Engineer: The target is small ribosomal subunit protein bS6 from Corynebacterium aurimucosum: MRHYEVMIILDPNQDERTVTPSLDKFLEAIRKDGGKVEKVDVWGKRRLAYPINKKEEGIYAVVELECESHSVLELDRRLNLNDSILRTKVLRTDSK

The starting nanobody, numbered sequentially along its chain, is: EVQLVESGGGLVQAGGFLRLSCELRGSDSDDLDLAWFRQAPGKEREFVAGMVVNVKYGEFVKGRFTISRDNAKSTVYLQMSSLKPEDTAIYFCARLLSFRLFEEVSGYDYWGRGTQVTVSS

The predicted pose of the binder on its target:
């Protein structure tokens, strides 16, 4: 088990209140693999560091996980197949 | 082994400009979630600019510095303009460890050796 943060940038044309419910179906795979979803933190709409699909804003969410590496990689893969997700980034946050 | 290599520092007069480069070497990924910090003599490192969450700039550099990237060269740039003597510092490039701490030194665990920027009045 390792600690991960996953940043998820969603299409800005949706209601921020629906972000957590919409992510939950993806996050159940983490729990099913024996992992733990520690926090889902919706930061809201922010400007992108660089344009994605000609969009200059996105809704940012950061998810904190404790899981196996294969579980977070599969989560990342599934998120990136979803048209409402502009970008994901996975960081392993446990030290050295 | 991951290395961050800063370059482009030097001596410049007030009102001038410099372009700093940070090249990511030895990584299996092209992950350019990098930030710039600076440390003036006798002071602690402070956040300057980052490309991690969004393009963010520290309070004292807003409007004068621009951060950008070239993925083909695995490089992040800091374009510095309207330089002031108080911008004199060693500029460090760092690679993100935690999104939640992206403006804090403790949020980073790979650091370059730094490049000196000196702005004369």
């Amino acid at each position: 088990m390792r600690h991960y943060e996953v940043m998820i940038i969603l299409d800005p044309n949706q209601d921020e209140r629906t972000v957590t419910p919409s992510l939950d179906k993806f996050l159940e795979a983490i729990r099913k693999d024996g992992g733990k979803v520690e926090k889902v933190d919706v930061w809201g709409k922010r400007r992108l560091a660089y344009p994605i699909n000609k969009k200059e804003e996105g809704i940012y969410a950061v998810v904190e996980l404790e899981c196996e590496s294969h579980s977070v990689l599969e989560l990342d893969r599934r998120l990136n197949l979803n048209d409402s997700i502009l970008r994901t980034k996975v960081l392993r946050t446990d030290s050295k | 082994e991951v290395q961050l290599v800063e370059s482009g520092g030097g001596l410049v007069q007030a009102g001038g400009f410099l372009r700093l480069s940070c090249e990511l070497r030895g990584s299996d990924s092209d992950d350019l979630d990098l930030a710039w910090f600076r440390q003036a003599p006798g002071k602690e490192r402070e956040f300057v600019a980052g490309m991690v969450v969004n393009v963010k700039y520290g309070e004292f550099v807003k409007g004068r510095f621009t951060i950008s990237r070239d993925n083909a060269k695995s490089t992040v740039y800091l374009q510095m303009s309207s330089l002031k003597p108080e911008d004199t510092a060693i500029y460090f490039c760092a690679r993100l460890l935690s999104f939640r701490l992206f403006e804090e030194v403790s949020g980073y665990d790979y650091w370059g050796r730094g490049t000196q920027v000196t702005v004369s009045s």

Analyst: Every structure and binding effect here, however plausible, is computed rather than measured.

Engineer: Ser98 in the binder's CDR3 hydrogen-bonds to the target's Glu5. What does Ser98→Lys do to engagement?

Analyst: Probably weakens it, and no reliable pose emerges. Lysine could complement glutamate's charge, but may be too long for this spot.

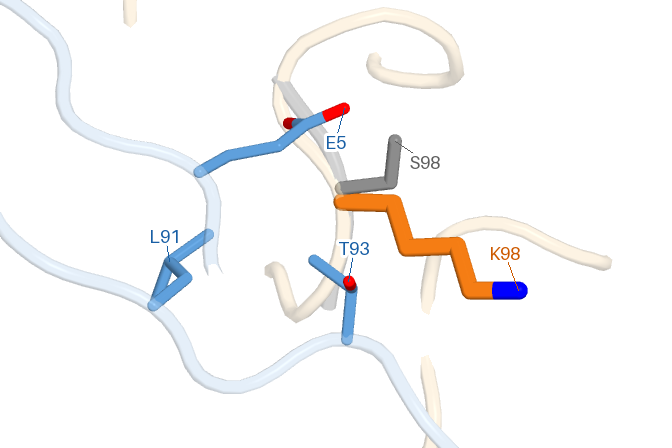
Ser98→Lys beside target Glu5, Leu91 and Thr93, with the old side chain gray, the new one orange and target residues blue. Here and below, any dashes link polar atoms that lie close in one sampled model; some don't hold up in repeat predictions, and the text doesn't count them.

Engineer: The binder's Phe99 packs against target Glu5, Met7, Val62, Lys89 and Leu91, with a backbone hydrogen bond to Glu5. Phe99→Trp: gain, loss or wash?

Analyst: A predicted loss, with the binder's placement uncertain. The larger ring may not fit where phenylalanine sits.

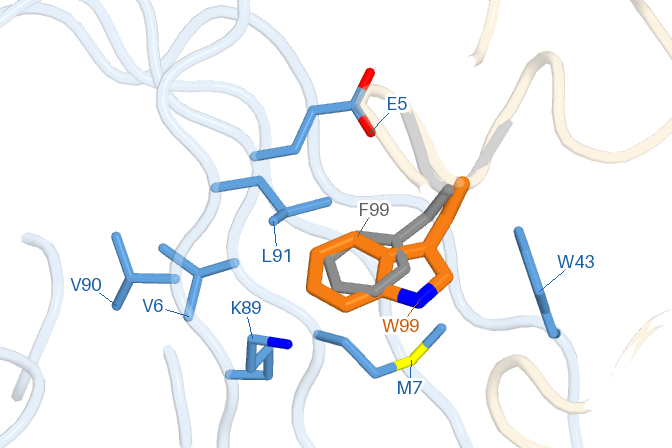
Phe99→Trp with target Glu5, Met7, Trp43, Lys89 and Leu91.

Engineer: Back at the serine bonded to target Glu5, is Ser98→Asp a downgrade?

Analyst: Yes, a predicted downgrade, without a dependable pose. A carboxylate would plausibly repel that glutamate.

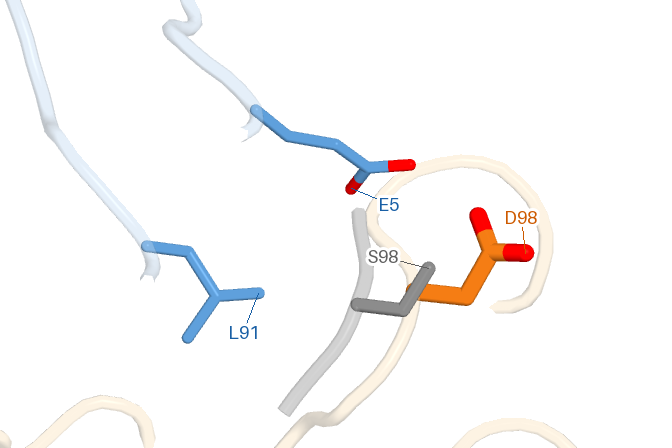
Ser98→Asp near target Glu5 and Leu91.

Engineer: Asn54 in CDR2 only grazes target Arg47, Leu48, Ala49 and Tyr60. Does Asn54→Trp weaken the interaction?

Analyst: No, the modelled interaction tightens, and this variant becomes the current lead. Trp54 packs against target Met7, Trp43 and Tyr60, probably covering a hydrophobic patch that asparagine leaves underused. The binder's Val53 also gains packing with target Ile9 and a backbone-to-backbone hydrogen bond with Ala49, while its Arg100 gains a backbone hydrogen bond to target Glu5.

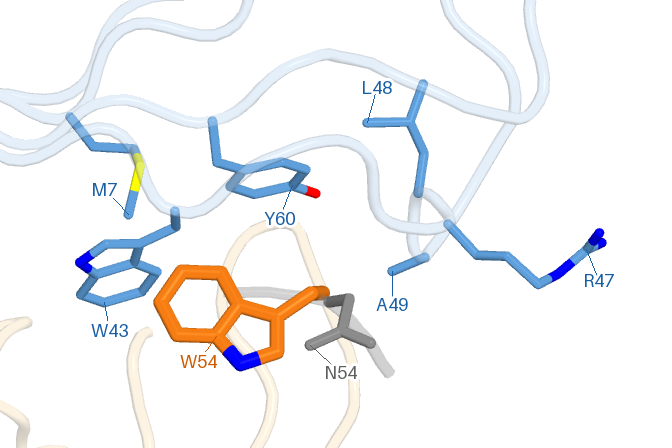
Asn54→Trp among target Met7, Trp43, Arg47, Leu48, Ala49 and Tyr60.

Engineer: Phe99 still rests among target Glu5, Met7, Val62, Lys89 and Leu91. Is Phe99→Leu a poorer binder than the current lead?

Analyst: Yes, far poorer in the prediction, with no trustworthy pose. Leucine is hydrophobic too, so the site seems to need the flat ring's shape.

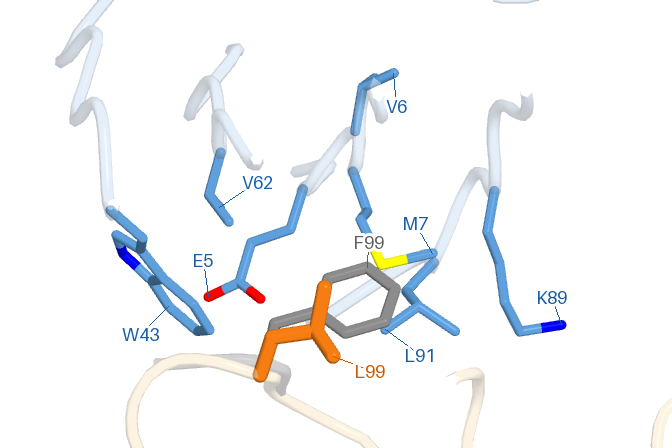
Phe99→Leu with target Glu5, Met7, Val62, Lys89 and Leu91.

Engineer: Val55 in CDR2 leans on target Ala49. What do you expect from Val55→Ile?

Analyst: Probably no real change in engagement, so valine stays. Isoleucine touches the same alanine, and its extra carbon finds no new partner.

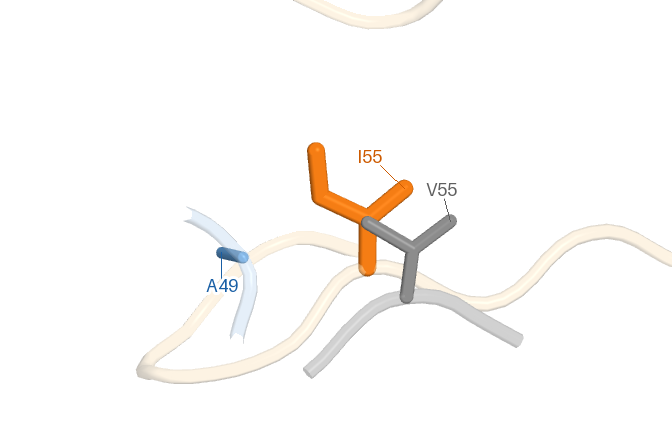
Val55→Ile beside target Ala49.

Engineer: Ser98→Tyr changes the residue bonded to target Glu5 while keeping a hydroxyl. Gain, loss or wash?

Analyst: A large predicted loss, and the pose is unresolved. The ring likely adds too much bulk and carries the hydroxyl far from serine's position.

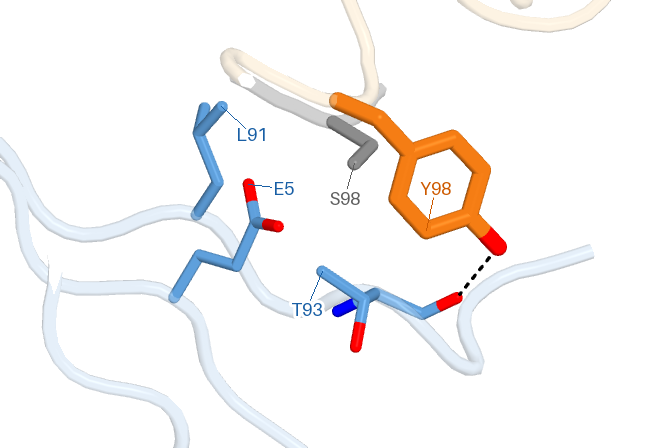
Ser98→Tyr near target Glu5, Leu91 and Thr93.

Engineer: Val52 in CDR2 just brushes target Tyr50. Should Val52→Ser count as a downgrade?

Analyst: No, a predicted upgrade, and it becomes the current lead. Ser52 only skims target Ala49, and the binder's Arg100 loses its backbone bond to target Glu5, so the contacts don't explain the gain.

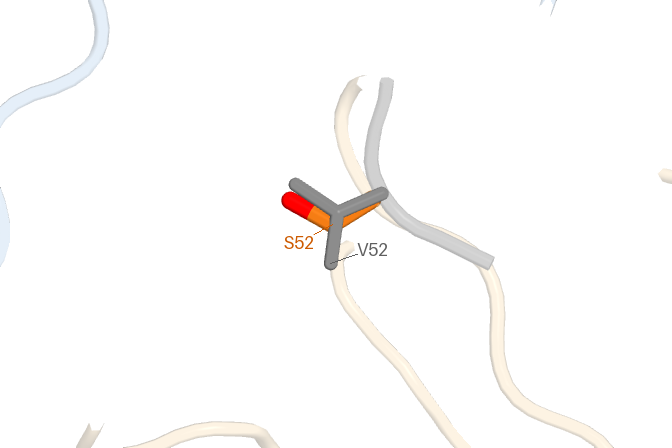
Val52→Ser, with no target residue near enough to be drawn.

Engineer: Does Ser98→Leu, swapping the partner of target Glu5 for a hydrophobic side chain, weaken the interaction?

Analyst: Yes, it is predicted to weaken greatly, leaving no credible pose. Leucine is bulkier and cannot supply the side-chain hydrogen bond, and both may matter.

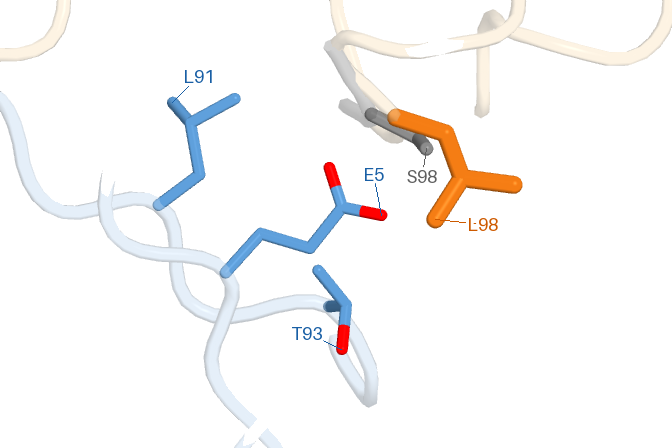
Ser98→Leu near target Glu5, Leu91 and Thr93.

Engineer: Arg100 in CDR3 forms salt bridges with target Asp41 and Glu64, packs against Glu5 and Glu64, and lies near the like-charged Lys39. Is Arg100→Ser a poorer binder?

Analyst: Yes, poorer as modelled. Serine hardly reaches target Glu5, Trp43 and Glu64, and the pose shifts. The binder's Asp31 stops packing against target Lys89, and its Asp109 loses a hydrogen bond to target Ser95. Arginine's reach and charge probably anchor the loop on this acidic patch.

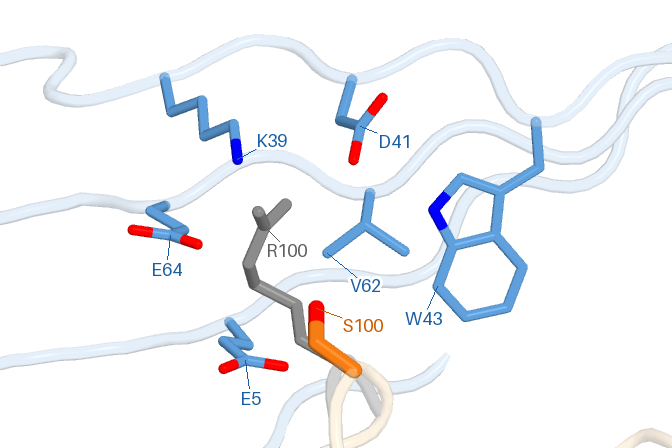
Arg100→Ser with target Glu5, Lys39, Asp41, Trp43 and Glu64.

Engineer: Asp33 in CDR1 makes a salt bridge with target Lys89. Predict the consequence of Asp33→Thr.

Analyst: Probably weaker engagement. Threonine scarcely meets the lysine, and the binder's Val53 loses its backbone hydrogen bond to target Tyr60. A neutral hydroxyl appears to be a poor substitute for the charge.

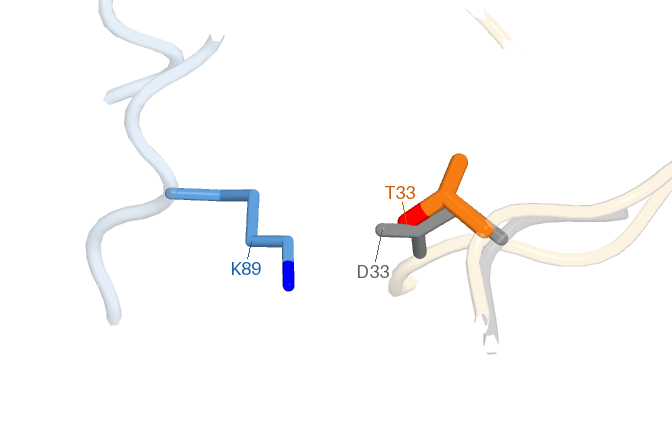
Asp33→Thr beside target Lys89.

Engineer: Ser98 still bonds to target Glu5. How about Ser98→Asp again, now alongside the binder's Ser52 and Trp54: gain, loss or wash?

Analyst: A large predicted loss, again with no settled pose. The CDR2 replacements presumably do nothing to relieve repulsion from the glutamate.

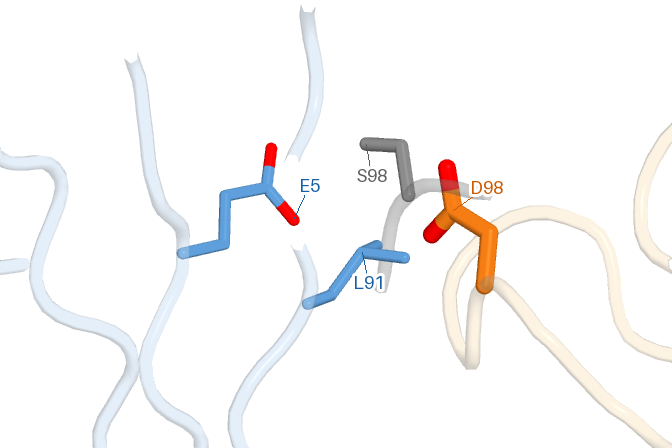
Ser98→Asp with target Glu5 and Leu91.

Engineer: Phe99 here contacts target Glu5, Met7, Lys89 and Leu91 and keeps its backbone bond to Glu5. Is Phe99→Ser a downgrade?

Analyst: Yes, a steep predicted downgrade, and the binder cannot be placed with confidence. Serine probably leaves the ring's space empty.

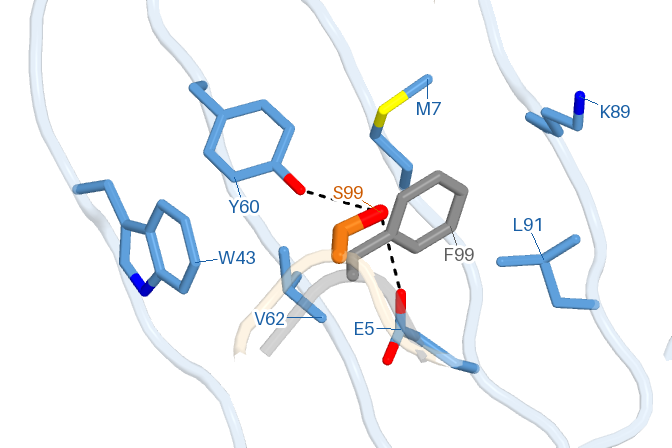
Phe99→Ser among target Glu5, Met7, Val62, Lys89 and Leu91.

Engineer: Val53 in CDR2 packs against target Ile9 and Arg87, with backbone hydrogen bonds to Ala49 and Tyr60. Does Val53→Asp weaken the interaction?

Analyst: No, the predicted interaction tightens greatly, making this the current lead. Asp53 keeps both backbone bonds, packs against target Met7, Ile9 and Tyr60, and forms salt bridges with Arg87 and Lys89. Pairing with both positive charges likely drives the gain.

Nearby, the binder's Ser52 now hydrogen-bonds to target Lys89, and its Asp31 switches its salt bridge from that lysine to target Arg87. The binder's Arg100 regains its backbone bond to target Glu5, loses its bridge to Asp41 and moves clear of Lys39.

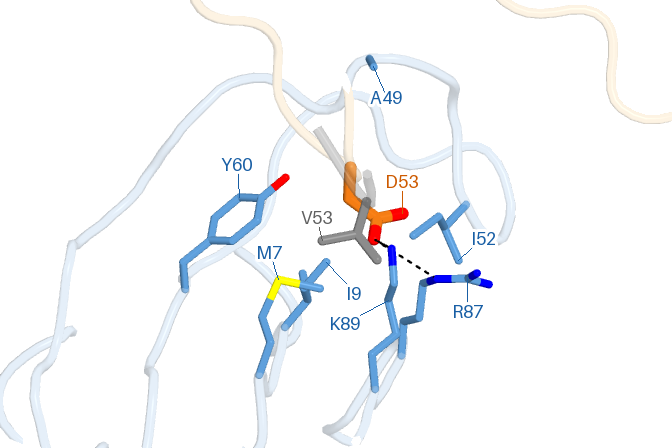
Val53→Asp with target Met7, Ile9, Ala49, Tyr60, Arg87 and Lys89.

Engineer: The binder's Asp33 also still pairs with target Lys89. Is Asp33→Ala a poorer binder?

Analyst: Yes, predicted to be much poorer. Alanine makes no lasting contact. The binder's Asp31 leaves target Arg87 for Lys89, its Asp53 trades packing with target Tyr60 for Lys89, and its framework Arg69 comes near that like-charged lysine. As with threonine, the missing charge seems to unsettle neighboring contacts.

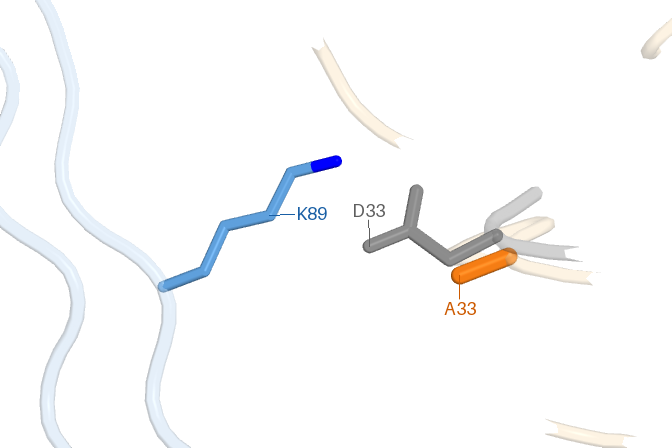
Asp33→Ala beside target Lys89.

Engineer: The binder's Ser52 now has that hydrogen bond to target Lys89. What follows from Ser52→Pro?

Analyst: Probably much weaker engagement. Proline makes only glancing contact with the lysine, and the binder's Asp53 stops packing against target Tyr60. Losing the hydroxyl and constraining the backbone could both contribute.

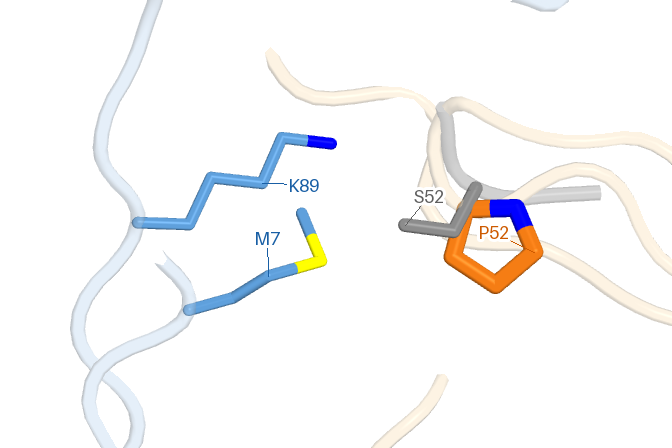
Ser52→Pro near target Met7 and Lys89.

Engineer: Asp31 in CDR1 is salt-bridged to target Arg87. Asp31→Gln: gain, loss or wash?

Analyst: A predicted wash, so aspartate stays. Glutamine packs against target Lys89 instead. The bridge may be dispensable because the binder's Asp53 already pairs with that arginine.

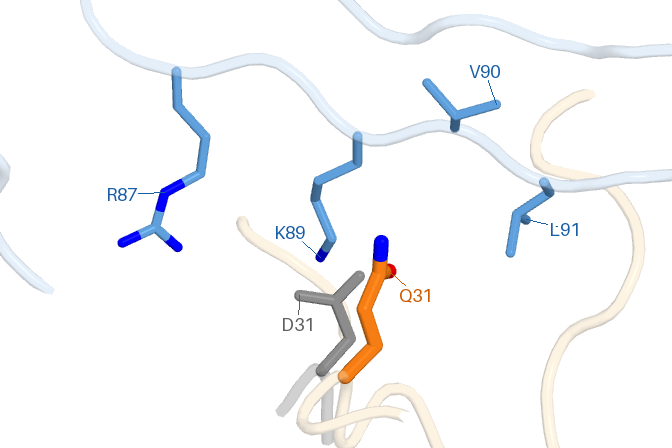
Asp31→Gln with target Arg87, Lys89, Val90 and Leu91.

Engineer: Ser98→Ala removes only the hydroxyl from the residue bonded to target Glu5. Is that a downgrade?

Analyst: Yes, a predicted downgrade. Alanine lightly touches target Glu5, Leu91 and Thr93 without the hydrogen bond, although the binder's Asp53 gains packing with target Arg87. Small size alone seems insufficient, which points to the hydroxyl itself.

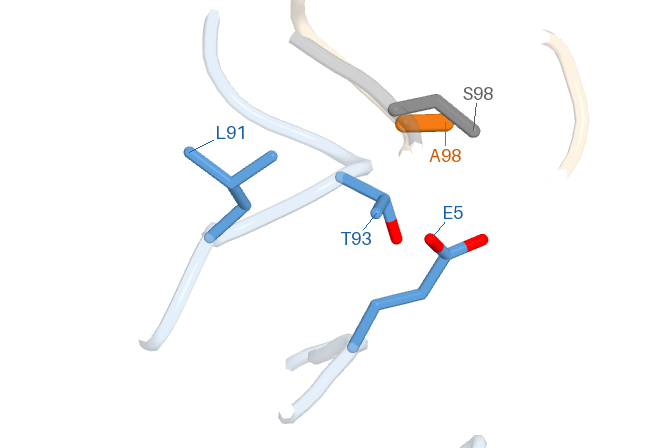
Ser98→Ala near target Glu5, Leu91 and Thr93.

Engineer: Leu96 in CDR3 packs against target Leu91. Does Leu96→Ile weaken the interaction?

Analyst: Yes, it weakens the modelled interaction. Isoleucine still meets target Leu91, and the binder's Asp53 gains packing with target Arg87, but its Phe99 loses packing with target Glu5. Branching closer to the backbone may nudge the loop.

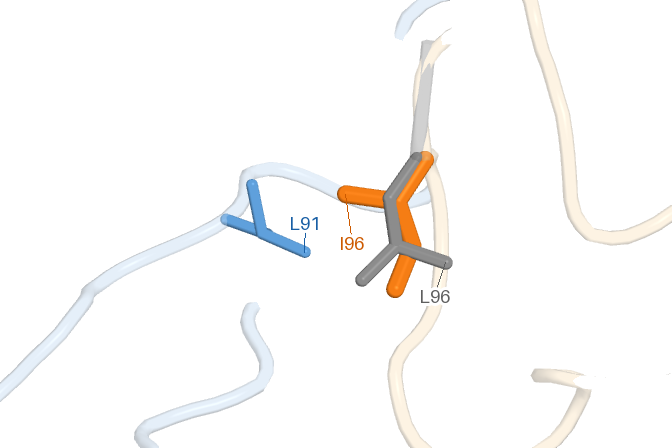
Leu96→Ile beside target Leu91.

Engineer: Which design comes out best overall?

Analyst: The one carrying Val52→Ser/Val53→Asp/Asn54→Trp, all in CDR2. It is predicted to bind far better than the starting nanobody, with a confidently modelled interface: EVQLVESGGGLVQAGGFLRLSCELRGSDSDDLDLAWFRQAPGKEREFVAGMSDWVKYGEFVKGRFTISRDNAKSTVYLQMSSLKPEDTAIYFCARLLSFRLFEEVSGYDYWGRGTQVTVSS

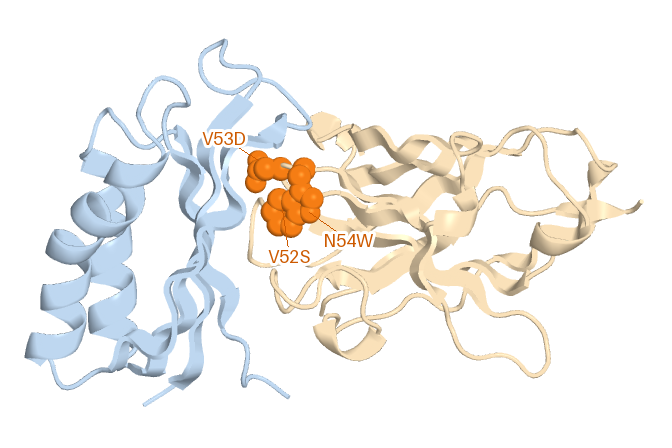
The whole final complex, with the target pale blue, the binder pale orange and side chains that differ from the start as orange spheres.

Engineer: So what does this target want from a binder?

Analyst: The predictions favor aromatic packing on its exposed strands, flanked by matched charges. That means tryptophan at binder position 54 over target Met7, Trp43 and Tyr60, and phenylalanine at 99 against target Met7, Val62, Lys89 and Leu91.

On the basic side, they favor aspartate at binder position 53 for target Arg87 and Lys89, with aspartate at 33 and serine at 52 also engaging that lysine. On the acidic side, they favor serine at binder position 98 for target Glu5 and arginine at 100 for target Glu5 and Glu64. Binder positions 31 and 55 each tolerate the one alternative tried.

In the binder, they argue against bulk, charge or loss of the hydroxyl at 98, a larger ring or no ring at 99, and neutralizing 33 or 100. They also disfavor proline at 52 and isoleucine in place of leucine at 96.